# Shaping a minibinder against a TfoX N-terminal domain

The target is a TfoX N-terminal domain-containing protein from Actinomycetota, and the sequence used may be a single domain of it. Its binding site spans a helical surface, adjoining strands and several loops.

Target sequence: MAVAASGKGGLMVRVPPEDTAKLLDRAHVSPMVMGGRETRGWLRIDAEGVKTKRQLESWVSRGAGYARSLPPK

The starting design is a helical minibinder of 82 residues: SSEYRILEGIFINSLAFLEDMAEDGELKEEDVESAKSLFDSFLEAYERGDEEGMRKFLEDLRKFAEATGFEDMYEMLAALLQ

Structure prediction before any mutation:
Amino acid sequence: MAVAASGKGGLMVRVPPEDTAKLLDRAHVSPMVMGGRETRGWLRIDAEGVKTKRQLESWVSRGAGYARSLPPK
Amino acid sequence: SSEYRILEGIFINSLAFLEDMAEDGELKEEDVESAKSLFDSFLEAYERGDEEGMRKFLEDLRKFAEATGFEDMYEMLAALLQ
Repeated sequence: MAVAASGKGGLMVRVPPEDTAKLLDRAHVSPMVMGGRETRGWLRIDAEGVKTKRQLESWVSRGAGYARSLPPK
Repeated sequence: SSEYRILEGIFINSLAFLEDMAEDGELKEEDVESAKSLFDSFLEAYERGDEEGMRKFLEDLRKFAEATGFEDMYEMLAALLQ
């Protein structure tokens, strides 16, 4: 599996609301925007923030772990 | 494998996003189920080394994204999976 080097990639990650402000201070982290609207509770990690396998695995595990911790909707 | 777990996690994140959009009324529940089937099919193709099945996933995901208006998700996933 390849991580994109072209700058178009990224990862969307759901985070707890209490972590949002702190995580947004990190490089390569921005609010997830789809269709011109901010998607509440979701962050985008741009391609540079997930360019290594370790970086990608770390963000993926955080997001998947949080999503699984939530009650079924 | 570690790559399989990363792929699985990417799809868990993506499916959770689509589930939130369906709860908000921006996506039909049947479309969430369609996406889940696509993700599951990719993981099965990946385990078998089925390159044709993996390429078909990208085409099917693109069509899903165009039909639902979620092209940004397609672009992000396509870039991760190349």

Every effect described here rests on how a structure prediction model scores the interface, so structures and outcomes alike are computed, not measured. All swaps are in the binder. Each mutant is made from, and compared with, the best design so far, called the parent sequence.

## Helices 1 and 4 across the site

The first mutant changes serine 2 to arginine and is about as likely to bind as the start, by the model. Ser2, at the beginning of helix 1, hydrogen-bonds to target Lys53. Arginine lies against that lysine and forms a salt bridge with target Glu57. Trading one polar contact for another may bring little net benefit, and the swap is not kept.

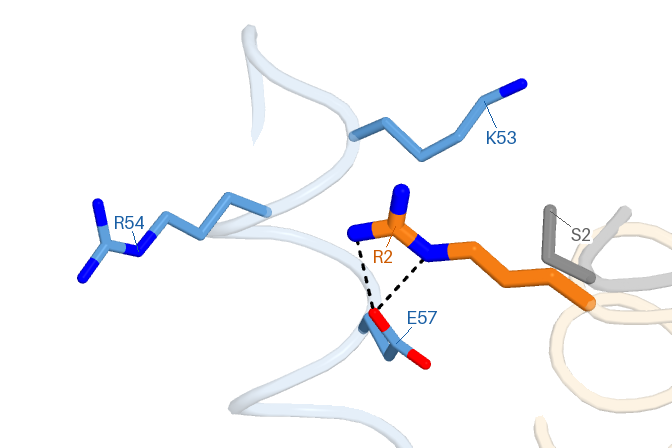
Serine 2 to arginine near target Lys53, Arg54 and Glu57, with the old side chain gray, the new one orange and target residues blue. Throughout, dashed lines are the polar contacts of just the one model drawn; only those that persist from model to model count as bonds in the text.

Combining arginine 5 to lysine, phenylalanine 17 to lysine and methionine 76 to phenylalanine gives a predicted loss. Position 5 has no lasting target contact in either form. Phe17 sits among target Met12, Met34, Thr39 and Trp42, so lysine brings a charge into a largely nonpolar patch. Met76, on helix 4, reaches target Gly10, Leu11, Met12, Met32 and Arg44, whereas the rigid ring retains only Gly10 and Leu11. Either interface change could be responsible.

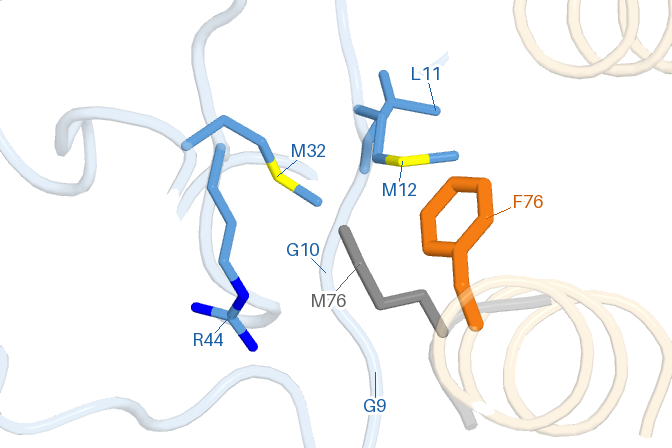
Methionine 76 to phenylalanine, with target Gly10, Leu11, Met12, Met32 and Arg44.

Swapping isoleucine 12 to valine leaves the score essentially level. The smaller side chain still rests on target Ala64 and also meets target Arg68, so this spot seems to tolerate trimming. The parent sequence keeps isoleucine.

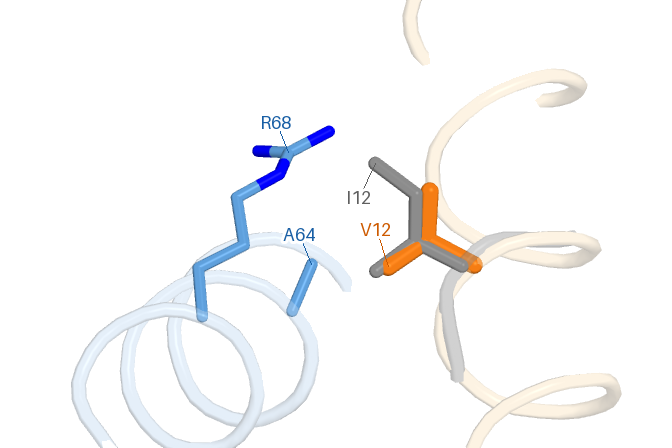
Isoleucine 12 to valine beside target Ala64 and Arg68.

A mutant with glutamate 3 to phenylalanine, phenylalanine 17 to tyrosine and aspartate 20 to tryptophan is inferior by the score. Asp20 forms salt bridges with target Arg14 and Lys73 and a hydrogen bond with target Trp42. Tryptophan gives these up to lie against target Met34, Arg37 and Thr39. Tyr17 exchanges target Met34 and Thr39 for Met32, and Phe3 finds no steady partner. The lost polar network is a plausible cause, though it is not isolated.

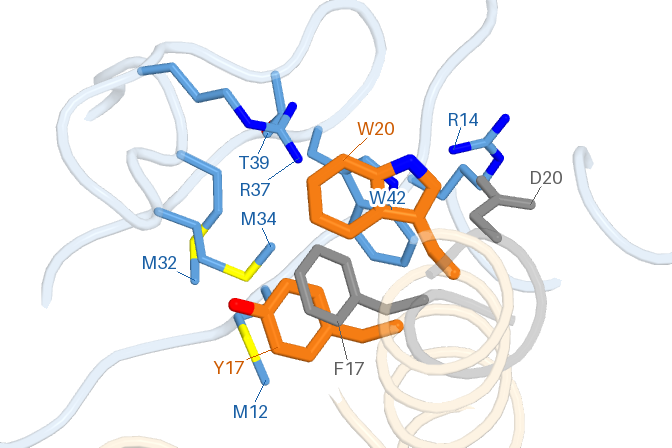
Phenylalanine 17 to tyrosine and aspartate 20 to tryptophan, with target Met12, Arg14, Met34, Arg37 and Trp42.

## Helix 1 along the target's helix and Trp42

With serine 2 to arginine, asparagine 13 to leucine and methionine 21 to glutamine, the design is more likely to bind, by the model. Asn13 hydrogen-bonds to the backbone of target Val60 and touches target Gly63. Leucine gives up that bond but fits against target Trp42, Gly63 and Ala64, a surface suited to a nonpolar group. Arg2 again pairs with target Glu57, binder Glu3 gains a salt bridge to target Lys53, and Gln21 only grazes the target. Since Arg2 alone makes little difference, Leu13 is a likely contributor, but the gain belongs to the set. All three swaps enter the parent sequence.

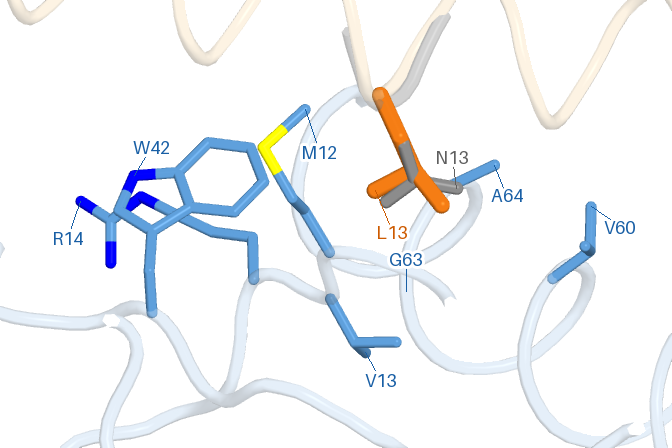
Asparagine 13 to leucine among target Trp42, Val60, Gly63 and Ala64.

Next come arginine 2 to lysine, isoleucine 12 to proline and glutamine 82 to methionine, which bring a large predicted loss. Lys2 loses the salt bridge to target Glu57, Pro12 loses touch with target Ala64 and Arg68, and Met82 makes no steady contact. Proline lacks the backbone amide hydrogen that a helix needs, so distortion of helix 1 is a reasonable suspicion.

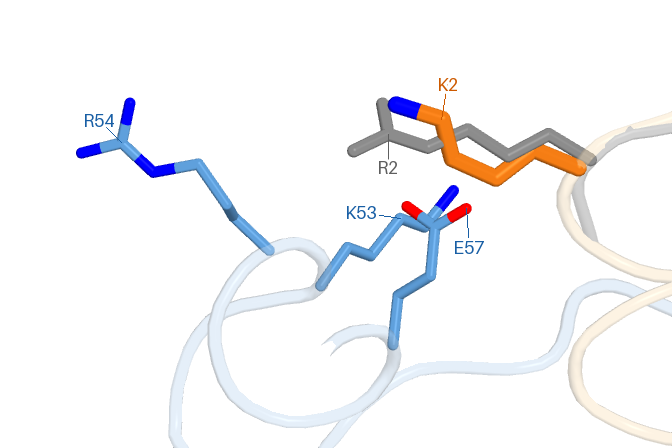
Arginine 2 to lysine near target Lys53, Arg54 and Glu57.

Phenylalanine 17 to leucine, aspartate 20 to alanine and phenylalanine 70 to leucine together make binding less likely, by the model. Leu17 stays in the methionine-rich patch, but Ala20 cannot make the bonds to target Arg14 and Trp42. In the binder's loop, Leu70 only brushes target Met34, which the larger ring covers. Both polar bonding and nonpolar coverage appear to suffer.

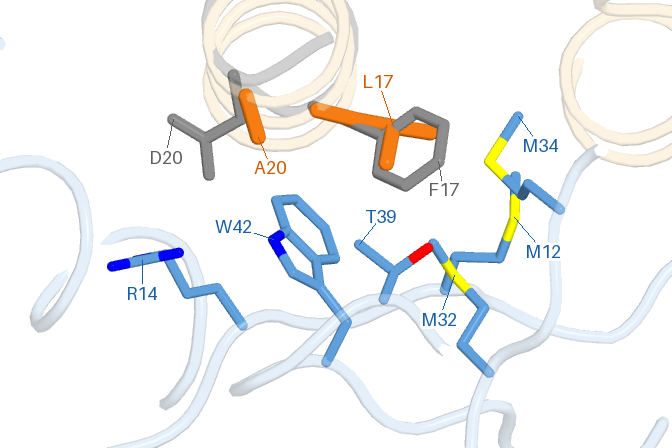
Phenylalanine 17 to leucine and aspartate 20 to alanine, with target Met12, Arg14, Met34 and Trp42.

The single swap of alanine 16 to proline is far inferior by the score. Both residues touch target Trp42, and the small contact shifts elsewhere do not explain so large a drop. The likelier cause is the backbone, since proline would strain helix 1 where it crosses the middle of the site.

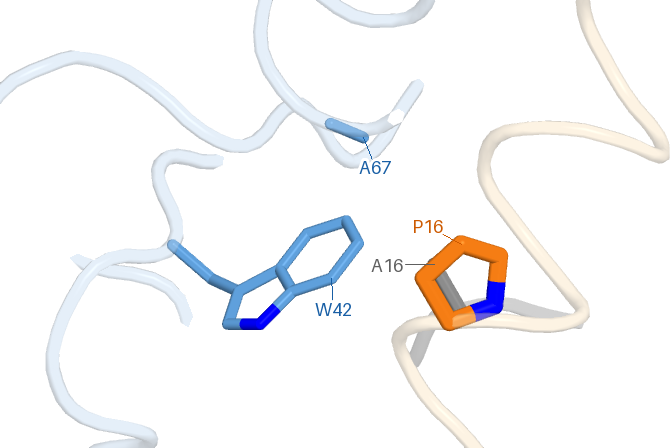
Alanine 16 to proline beside target Trp42 and Ala67.

## The nonpolar centre and its surroundings

Glutamate 3 to serine, isoleucine 10 to leucine and methionine 76 to histidine produce a predicted loss. Ser3 holds target Lys53 by a hydrogen bond in place of a salt bridge, and residue 10 shifts from target Leu56 to Val60. His76 merely skims target Gly9 and Gly10, while binder Met73 loses target Met12. As with phenylalanine, a ring at position 76 seems unable to reproduce the reach of flexible methionine.

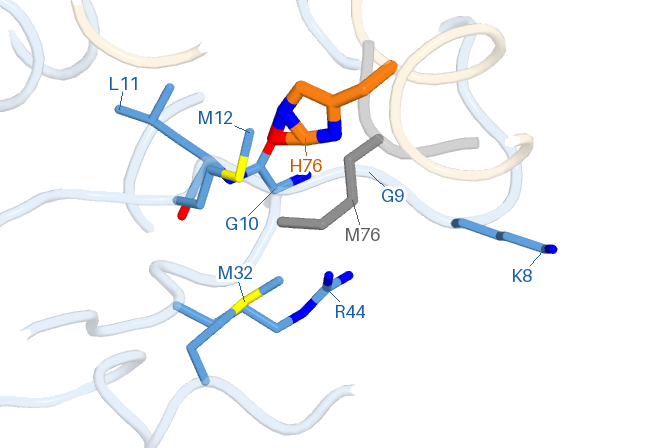
Methionine 76 to histidine, with target Gly9, Gly10, Leu11, Met12, Met32 and Arg44.

The mutant carrying leucine 13 to isoleucine, glutamate 75 to glutamine and glutamine 82 to methionine is less likely to bind, by the model. Ile13 keeps the partners of leucine and adds target Val13 and Val60, while the other swaps remove only glancing contacts with target Lys8 and Ala2. The contacts offer no clear explanation. Isoleucine branches closer to the backbone and may fit less comfortably despite having more neighbours.

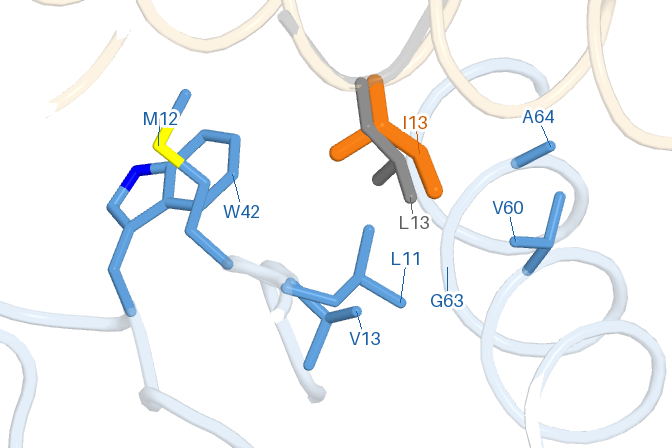
Leucine 13 to isoleucine among target Val13, Trp42, Val60, Gly63 and Ala64.

Changing arginine 55 to isoleucine has no appreciable predicted effect. Neither side chain at this helix 3 position makes a steady contact with the target, which probably accounts for the result. The parent sequence stays as it is.

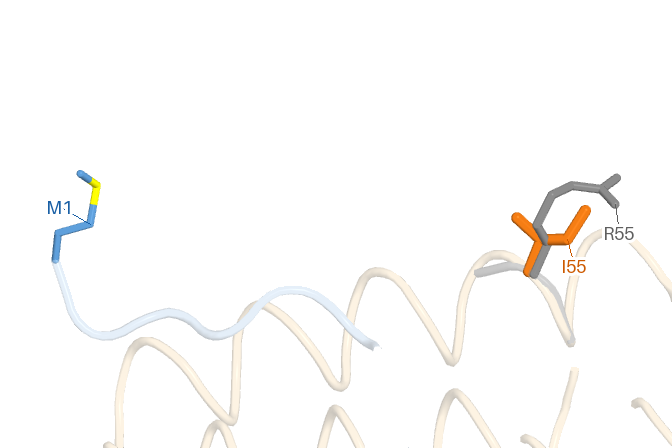
Arginine 55 to isoleucine, with target Met1.

Glycine 9 to alanine, isoleucine 10 to leucine and glutamine 21 to leucine make the design far less likely to bind, by the model. Ala9 presses on target Val60, Leu10 leaves target Leu56, and Leu21 has no steady partner. Binder Glu3 also loses its salt bridge to target Lys53. Even a methyl group at position 9 may crowd the facing helices, although Leu10, present in an earlier losing mutant, is also suspect.

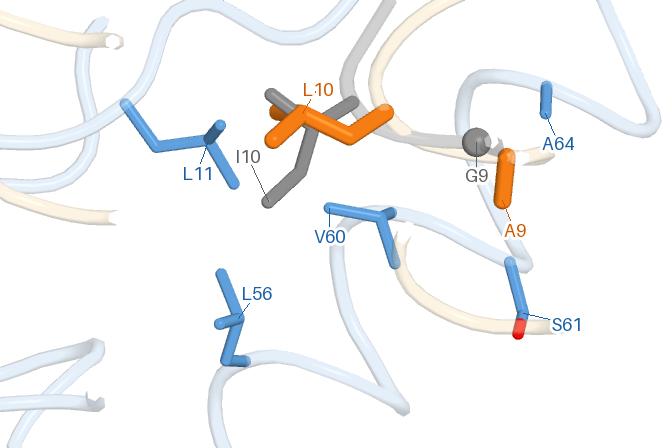
Glycine 9 to alanine and isoleucine 10 to leucine, with target Leu11, Leu56, Val60 and Ala64.

## Polar contacts and the rim of the site

Arginine 2 to lysine, aspartate 20 to serine and leucine 58 to isoleucine yield a mutant that is inferior by the score. Here Lys2 preserves the salt bridge to target Glu57, and position 58 is off the interface. Ser20, however, loses the bridge to target Arg14 and the hydrogen bond to target Trp42. This again suggests that the carboxylate of Asp20 matters.

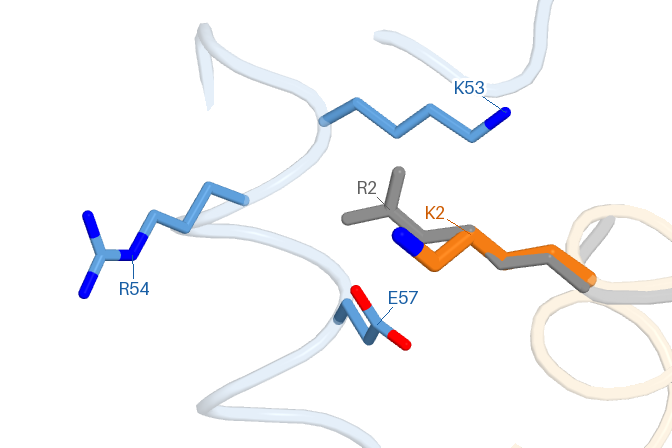
Arginine 2 to lysine alongside target Lys53, Arg54 and Glu57.

Glutamate 26 to tyrosine, glutamate 29 to proline and alanine 79 to serine bring a predicted gain. Tyr26 lies against target Arg37, as the glutamate does, Pro29 has no steady target contact, and Ser79 remains at the fringe of target Gly9. Elsewhere, binder Asp72 gains a hydrogen bond to the backbone of target Gly35. An aromatic ring can pair well with arginine, and proline may steady the beginning of helix 2, but no single swap can be credited. All three are carried forward.

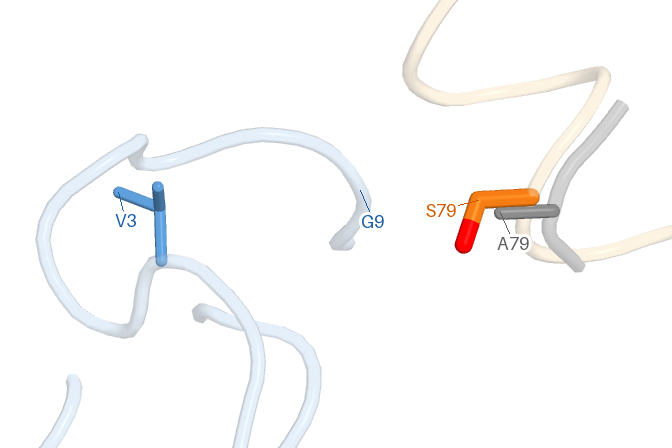
Alanine 79 to serine near target Val3 and Gly9.

Isoleucine 12 to valine, tried in this new background, is superior by the score and joins the parent sequence. Both side chains touch target Ala64 and Arg68, so the contacts do not reveal why. The same swap is neutral in the starting design, which suggests that its value depends on other residues, perhaps the neighbouring binder Leu13.

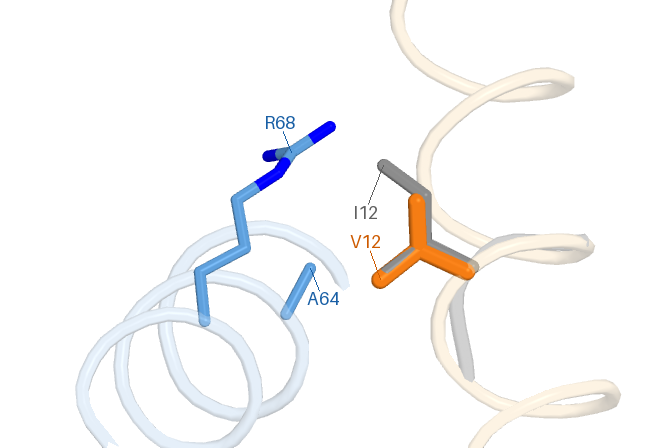
Isoleucine 12 to valine against target Ala64 and Arg68.

A mutant with arginine 2 to glutamine, glutamate 19 to aspartate and tyrosine 26 to phenylalanine scores on a par with the parent sequence and is not kept. Gln2 hydrogen-bonds to target Glu57, giving up a salt bridge but also removing a positive charge near target Lys53, and these effects may cancel. Asp19 stays marginal to target Lys73. Phe26 still meets target Arg37, so the tyrosine hydroxyl appears dispensable.

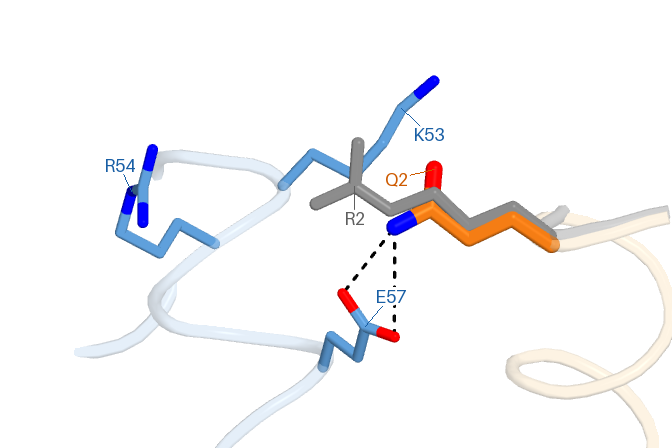
Arginine 2 to glutamine near target Lys53, Arg54 and Glu57.

## The target's methionine patch

Phenylalanine 17 to aspartate, glutamate 23 to isoleucine and tyrosine 26 to phenylalanine cause a large predicted loss. The model cannot place this binder with confidence, so its contacts are unknown. Phe26 is tolerated in the preceding mutant. A short, charged aspartate would be a poor match for target Met12, Met34 and Trp42, though removing Glu23 from beside target Lys73 may also contribute.

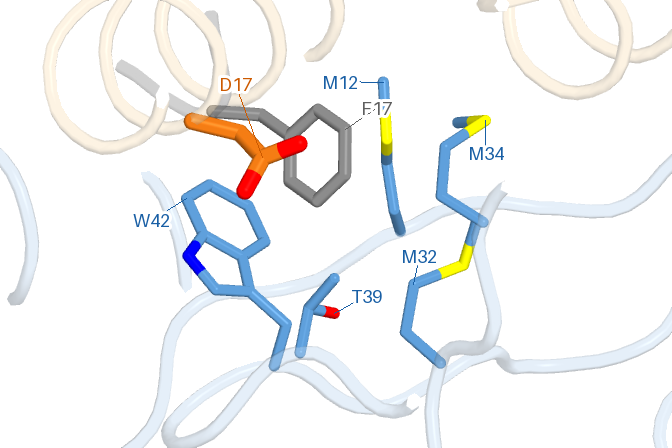
Phenylalanine 17 to aspartate, laid onto the pose of the parent sequence, with target Met12, Met32, Met34, Thr39 and Trp42.

With glutamate 19 to tyrosine, methionine 73 to leucine and methionine 76 to aspartate, binding is less likely, by the model. Asp76 gains a salt bridge to target Arg44 and a hydrogen bond to the backbone of target Gly10, but leaves target Leu11, Met12 and Met32. Leu73 scarcely reaches target Met12, Tyr19 has no steady contact, and binder Asp72 loses target Met34 and Gly35. The new polar bonds apparently fail to repay the lost nonpolar contact.

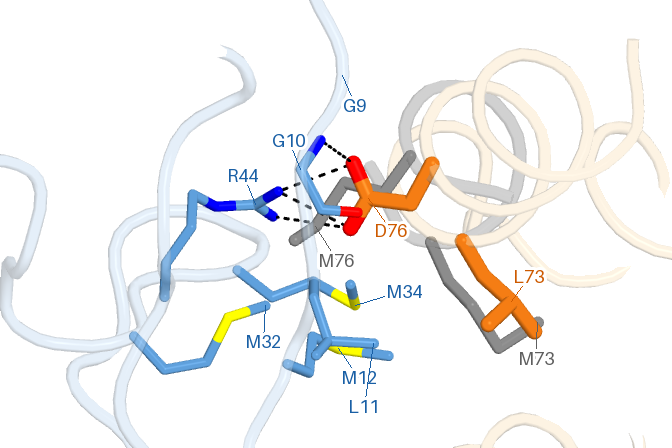
Methionine 76 to aspartate and methionine 73 to leucine, with target Gly10, Leu11, Met12, Met32, Met34 and Arg44.

## The whole interface

The best design is the parent sequence established by the second trial of isoleucine 12 to valine: SREYRILEGIFVLSLAFLEDQAEDGYLKPEDVESAKSLFDSFLEAYERGDEEGMRKFLEDLRKFAEATGFEDMYEMLASLLQ

It differs from the start by Arg2, Val12, Leu13, Gln21, Tyr26, Pro29 and Ser79. It is far superior to the start by the score, and its interface is predicted with confidence.

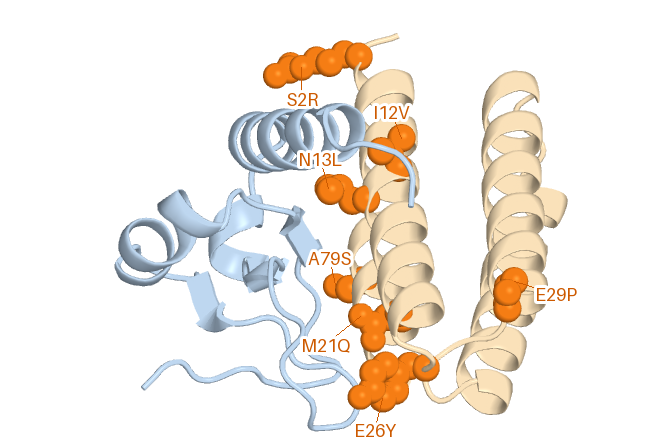
The final complex, with the target pale blue, the binder pale orange and side chains that differ from the start as orange spheres.

The predictions favor an unbroken helix 1 with a closely fitted nonpolar face. Binder Ile6 and Val12 follow the target's helix, Leu13 and Ala16 meet target Trp42, and Phe17 covers target Met12 and Met34. Binder Phe70 and the flexible Met73 and Met76 complete the cover of the methionine patch.

Around this centre, the predictions favor a carboxylate at position 20 to engage target Arg14, Trp42 and Lys73. Binder Glu3 pairs with target Lys53, Gln21 and Tyr26 meet target Arg37, and Asp72 bonds to the backbone of target Gly35. Position 2 accepts several polar side chains.

The clearest thing to avoid is proline within helix 1. On the evidence of combined swaps, the predictions also disfavor charge at position 17, loss of the acid at 20, rings or charge at 76, and alanine at 9 together with leucine at 10.